A nanobody against a DUF4440 domain-containing protein, swap by swap

What should a binder do with a tryptophan on the surface of its target? That wide, flat, greasy side chain is the most distinctive feature of this site, on a DUF4440 domain-containing protein from Lactobacillaceae. The binder is a nanobody, changed one swap at a time, always on the running best. Every structure and outcome here is computed: the verdicts come from modelled interface scores, not from measured affinities, and whether any design really binds is unknown.

Target sequence: MEKNKAIDGYRQFNVAMRNSDVTTLKQLLSSDFTLTHMSGFVQPIDQWLAQIANGQMHYFSSREQSVNARAIKNGWQVTGNNIVNAQINRGIRTDWQLHTVMEIIEKDGIPVIQKAVVTPY
Starting nanobody: QVQLVESGGGSVQAGGSLRLSCVASGDVSSIKFRGWFRQAPGKEREGVAALVTINGITYYADSVKGRFTVSLDNAKNTVYLQMNSLKPEDTALYYCAASNSDDFMLFAEEFVQYWGQGTQVTVSA

Residues are numbered sequentially along each chain. The tryptophan is the target's Trp96, on a strand with Thr94 and Asp95. Beside it lie the strand residues Asn85 to Ile88 and a loop from Asn89 to Arg93, with the positive charge of Arg90; His37, Met38 and Ser39 form another edge. In the starting model, the binder's Tyr59 (CDR2) and Phe107 (CDR3) rest against Trp96, while its framework Glu44 forms a salt bridge with Arg90. The rest of CDR3 reaches toward Ser39 at one end and Asn89 at the other.

1. What happens if an acidic side chain in CDR3 is cut back to a methyl group, by p.Asp103Ala? Prediction: this variant is expected to be a much weaker binder, and the running best stays the starting design. Asp103 hydrogen-bonds to the target's Ser39 and lies against it. Alanine cannot make that side-chain bond, which may be part of the loss, but the variant has no dependable modelled pose to confirm it.

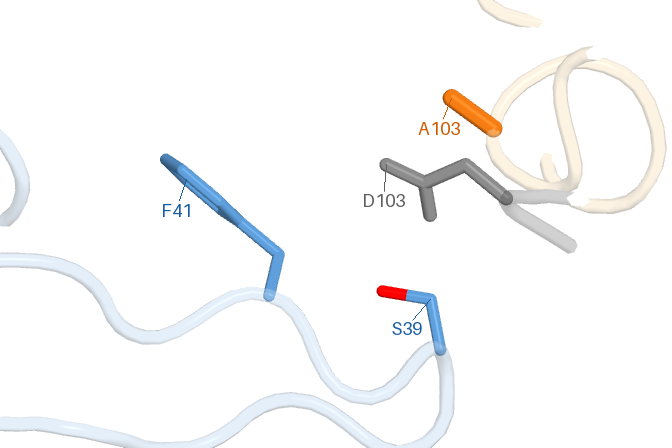
p.Asp103Ala laid onto the starting design's pose, with the old side chain gray, the new one orange, and the target's Ser39 and Phe41 blue. Throughout, dashed lines are the polar contacts of just the one model drawn; the discussion ignores those that don't recur across predictions.

2. Two places along CDR3, can an aromatic ring replace a flexible, sulfur-containing chain, as in p.Met105Phe? Prediction: the effect is negative, so the swap is dropped. Met105 touches the target's His37, Met38 and Ser39. Phe105 keeps His37 and Ser39 and adds Met57 and Ile88, but loses Met38. The new contacts do not make up for the change, perhaps because the bulkier ring suits this spot less well.

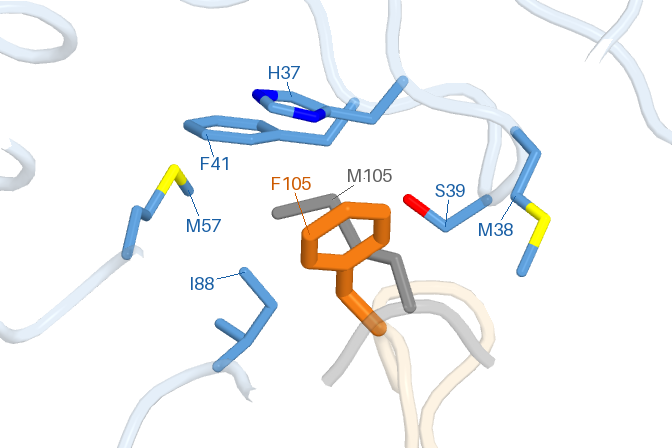
p.Met105Phe, with the target's His37, Met38, Ser39, Phe41, Met57 and Ile88 drawn.

3. Between those two positions sits a phenylalanine. What does p.Phe104Pro do, trading a large ring for a small, stiff one? Prediction: the variant is expected to be a stronger binder, and Pro104 is carried forward. Phe104 has no steady contact with the target, whereas Pro104 rests against Trp96. Its neighbors gain too: Asp103 reaches Met38, and Met105 now meets Ile88 and Trp96. A plausible reading is that the compact proline lets this stretch of CDR3 lie better on the target's greasy surface.

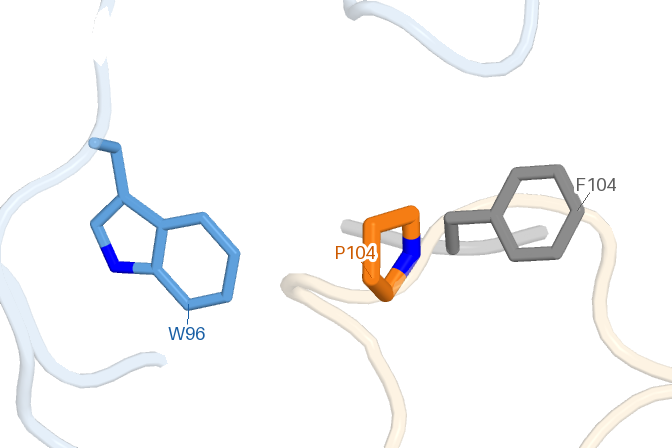
p.Phe104Pro, with the target's Trp96 drawn.

4. Now that Pro104 is in place, does p.Met105Phe fare differently? Prediction: it is again expected to be a weaker binder, and the running best holds. In this background Met105 touches the target's Met38, Ile88 and Trp96; Phe105 keeps only Ile88, and the neighboring Leu106 loses its own contact with Ile88. Aromatic character alone does not seem to be enough here, even with Trp96 nearby.

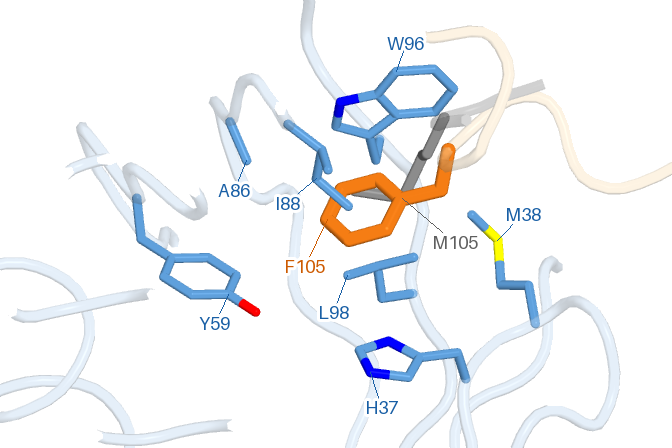
p.Met105Phe beside Pro104, with the target's His37, Met38, Tyr59, Ala86, Ile88, Trp96 and Leu98 drawn.

5. Suppose the side chain at the same position is removed altogether, by p.Met105Gly. How much is it worth? Prediction: a great deal, since the variant is expected to be a much weaker binder and is set aside. The contacts with Met38, Ile88 and Trp96 all fade to a graze, and Leu106 again loses Ile88. The likely reason is simple: glycine has no side chain to cover these hydrophobic residues.

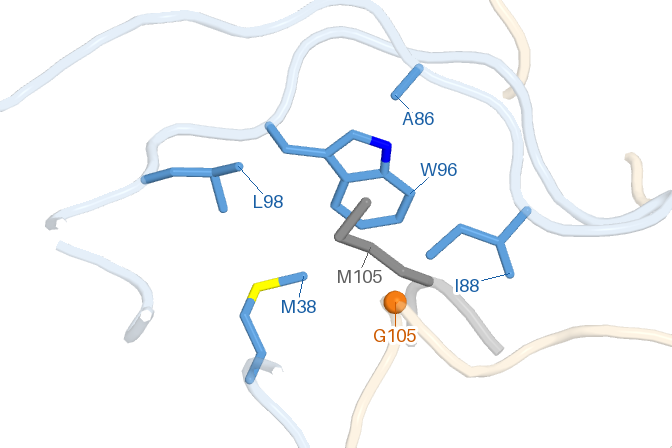
p.Met105Gly, with the target's Met38, Ala86, Ile88, Trp96 and Leu98 drawn.

6. Over in CDR2, does it matter if a greasy residue becomes a long, positively charged one, by p.Ile57Arg? Prediction: almost no change is expected, and the swap is not kept. Neither Ile57 nor Arg57 has a steady contact with the target, which fits the flat result. The one recorded loss is elsewhere, where the binder's Phe107 lets go of the target's Ile92.

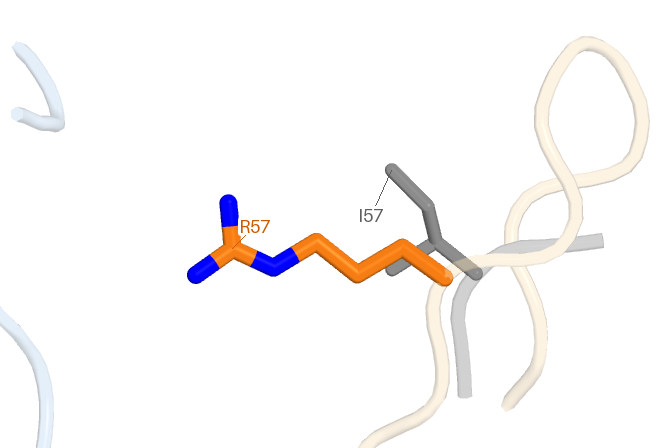
p.Ile57Arg, with no target residue close enough to be drawn.

7. Back at the acidic position in CDR3, could a very large aromatic do the job, as in p.Asp103Trp? Prediction: the effect is negative, and Asp103 remains. In the running best, Asp103 touches Met38 and Ser39, and its side chain hydrogen-bonds to the backbone of Ser39. Trp103 still bonds to Ser39 and lies against it, but loses Met38, while Leu106 loses Ile88. Glu109 meanwhile gains a salt bridge with Arg90 and a backbone pairing with Asn89, and Ala108 gains Ile88. The contacts alone do not explain the drop; the sheer size of tryptophan may count against it.

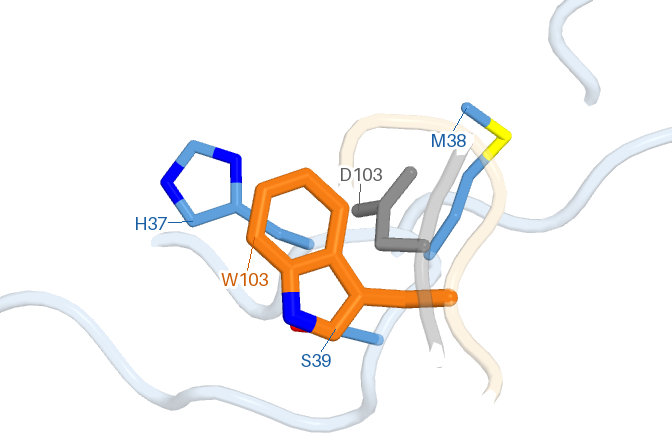
p.Asp103Trp, with the target's His37, Met38 and Ser39 drawn.

8. Would filling out a small CDR2 residue help, by p.Ala50Ile? Prediction: no, this is expected to be a much weaker binder, and Ala50 stays. Ala50 only grazes the target's Ile92, while Ile50 rests firmly on it. Tyr59 also gains Thr94, Asp102 gains Ser39, and Glu109 gains a salt bridge with Arg90. Against that, Phe107 loses Ile92 and Ala108 loses Asn89. This tally does not account for so large a fall, though added bulk may be poorly tolerated here.

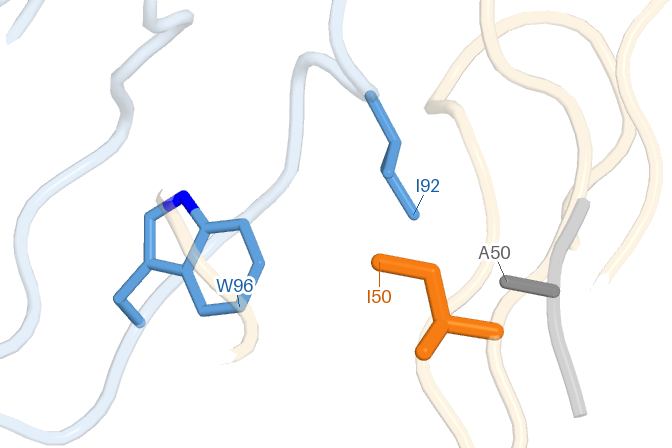
p.Ala50Ile, with the target's Ile92 and Trp96 drawn.

9. Can one aromatic ring stand in for another in CDR2, by p.Tyr59His? Prediction: the two are expected to bind about equally well, so the running best is unchanged. Tyr59 lies against Trp96, and so does His59. Both side chains offer a flat ring to the tryptophan, which may be why so little changes.

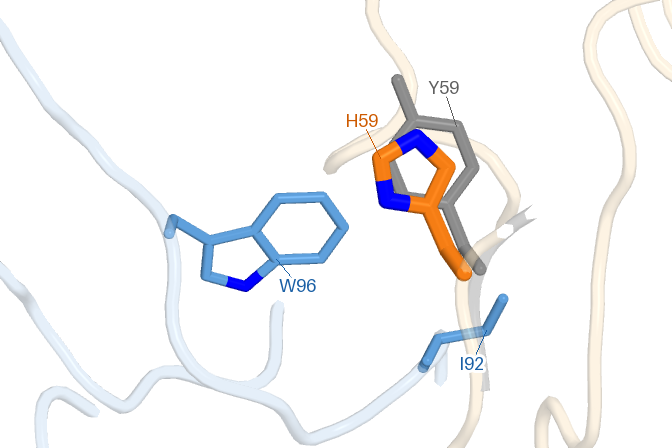
p.Tyr59His, with the target's Ile92 and Trp96 drawn.

10. If position 104 faces a greasy surface, will a flexible greasy chain serve as well as proline, by p.Pro104Leu? Prediction: the variant is expected to be a much weaker binder, and Pro104 stays. Pro104 rests against Trp96, but Leu104 only grazes it. Asp103 also loses Met38, and Phe107 loses Ile92. Since leucine is hydrophobic too, proline's compact, rigid shape is probably what matters.

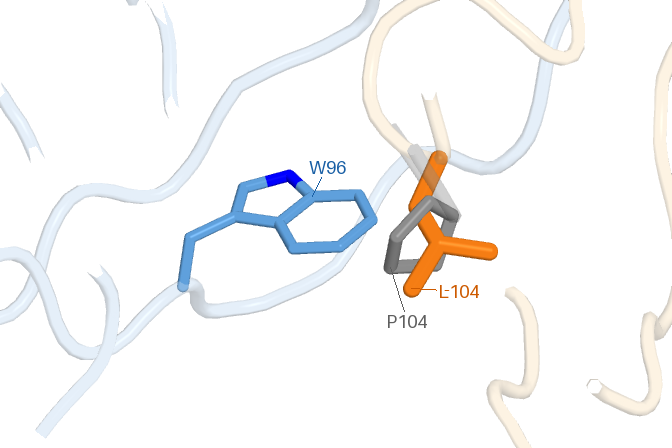
p.Pro104Leu, with the target's Trp96 drawn.

11. What does p.Asp103Ala do when it is made beside Pro104? Prediction: it is expected to be a weaker binder once more, and the running best keeps Asp103. Ala103 still touches Ser39, but the contact with Met38 and the hydrogen bond to the backbone of Ser39 are gone. Losing a polar, charged side chain that can make that bond is the likely cost.

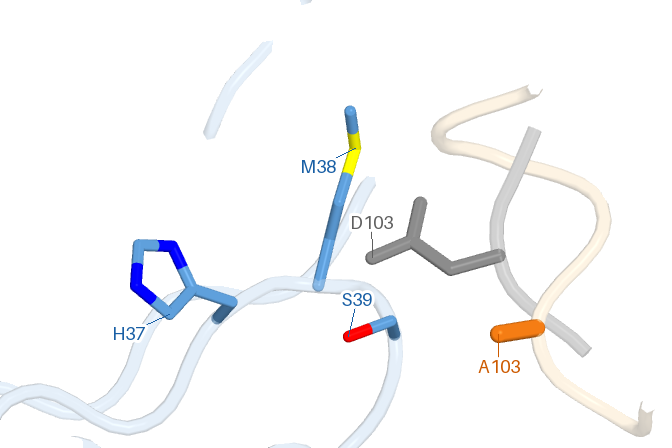
p.Asp103Ala beside Pro104, with the target's His37, Met38 and Ser39 drawn.

12. Must position 59 in CDR2 be aromatic, or will any hydrophobic residue do, as in p.Tyr59Leu? Prediction: leucine is expected to make a much weaker binder, and Tyr59 is retained. Tyr59 covers Trp96, but the leucine variant yields no pose firm enough to read contacts from. Set beside the histidine result, this suggests that an aromatic ring is what Trp96 favors.

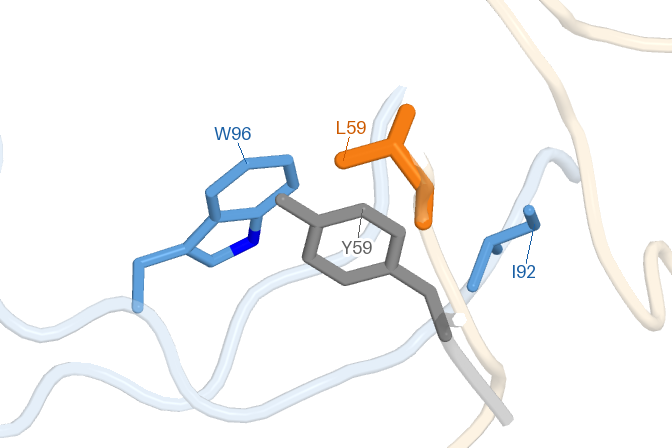
p.Tyr59Leu, with the target's Ile92 and Trp96 drawn.

13. And if the small CDR2 residue becomes long and positively charged, by p.Ala50Arg? Prediction: the effect is strongly negative, and Ala50 survives again. It had only a slight contact with Ile92 to lose, and the modelled pose of the arginine variant is too uncertain to show what replaces it. Size is a likely culprit, since isoleucine fails here as well.

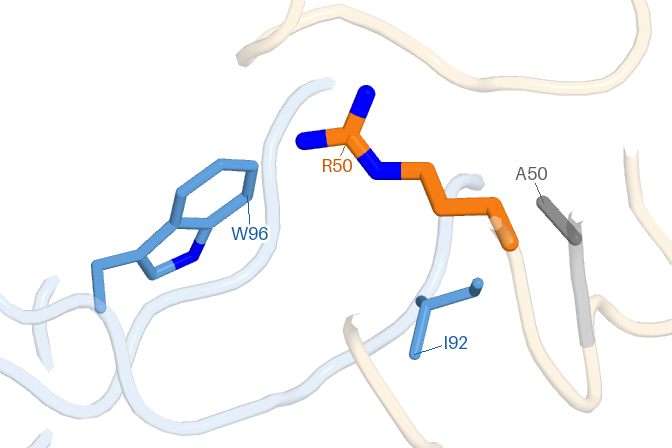
p.Ala50Arg, with the target's Ile92 and Trp96 drawn.

14. Near the far end of CDR3, does a new acidic group pay off, by p.Ala108Asp? Prediction: hardly any difference is expected, and the swap is not carried forward. Ala108 lies against Asn89; Asp108 does the same and adds a hydrogen bond to it. Yet Phe107 loses Ile92, and Glu110 no longer rests on Asn89. The gain and the losses may roughly cancel.

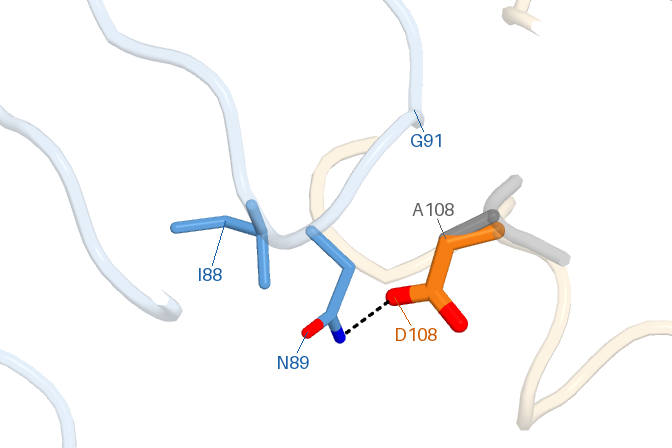
p.Ala108Asp, with the target's Ile88, Asn89 and Gly91 drawn.

15. Finally, does it matter if an acidic CDR3 side chain is shortened while its charge is kept, by p.Glu110Asp? Prediction: the variant is expected to be a stronger binder, and Asp110 joins the running best. Glu110 hydrogen-bonds to Asn89 and rests on it. Asp110 keeps both contacts and adds a hydrogen bond from its own backbone. Nearby, Glu109 pairs with Asn89 backbone to backbone, and the framework Glu46 bonds to Gln87. The shorter acid may simply suit this spot better.

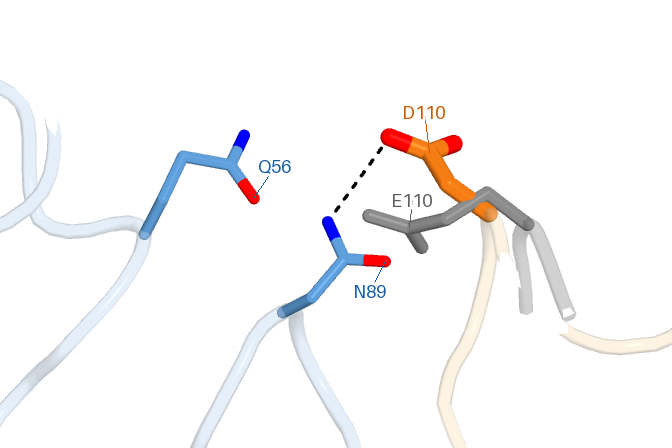
p.Glu110Asp, with the target's Gln56 and Asn89 drawn.

The overall best design is therefore the starting nanobody with p.Phe104Pro/p.Glu110Asp, and it is expected to be a much stronger binder than the start.

Final nanobody: QVQLVESGGGSVQAGGSLRLSCVASGDVSSIKFRGWFRQAPGKEREGVAALVTINGITYYADSVKGRFTVSLDNAKNTVYLQMNSLKPEDTALYYCAASNSDDPMLFAEDFVQYWGQGTQVTVSA

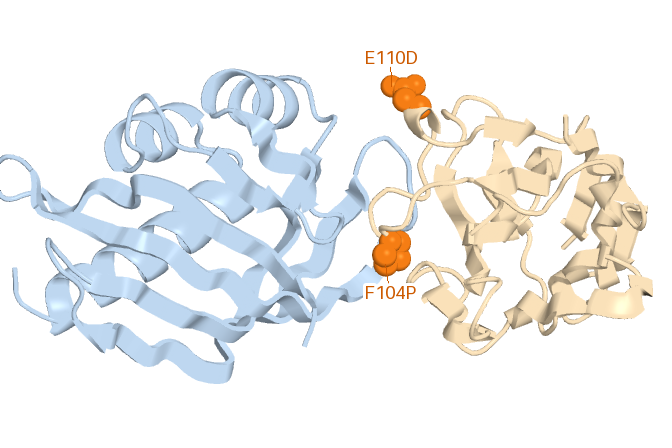
The whole final complex, with the target pale blue, the binder pale orange, and the side chains that differ from the start, at positions 104 and 110, as orange spheres.

So what does this target want from a binder? The predictions favor an aromatic ring at position 59 to cover Trp96: tyrosine and histidine serve about equally, while leucine does not. They favor proline at 104, also against Trp96, over both phenylalanine and leucine. Position 105 wants methionine, a flexible hydrophobic chain that reaches Met38, Ile88 and Trp96; phenylalanine is worse and glycine worse still. Position 103 does best with aspartate, near Met38 and Ser39, though its hydrogen bond to Ser39 cannot be the whole story, because tryptophan keeps one and still loses ground. At 110, a short acid facing Asn89 is preferred to a longer one.

What should be avoided? Chiefly bulk at position 50, where both larger residues tried are costly. Positions 57 and 108 look tolerant of the single swap tried at each. The framework also appears to carry part of the interface, with Glu44 against Arg90 and Tyr60 and Lys65 at Thr94, but no variant tests those residues, so their worth remains an open question.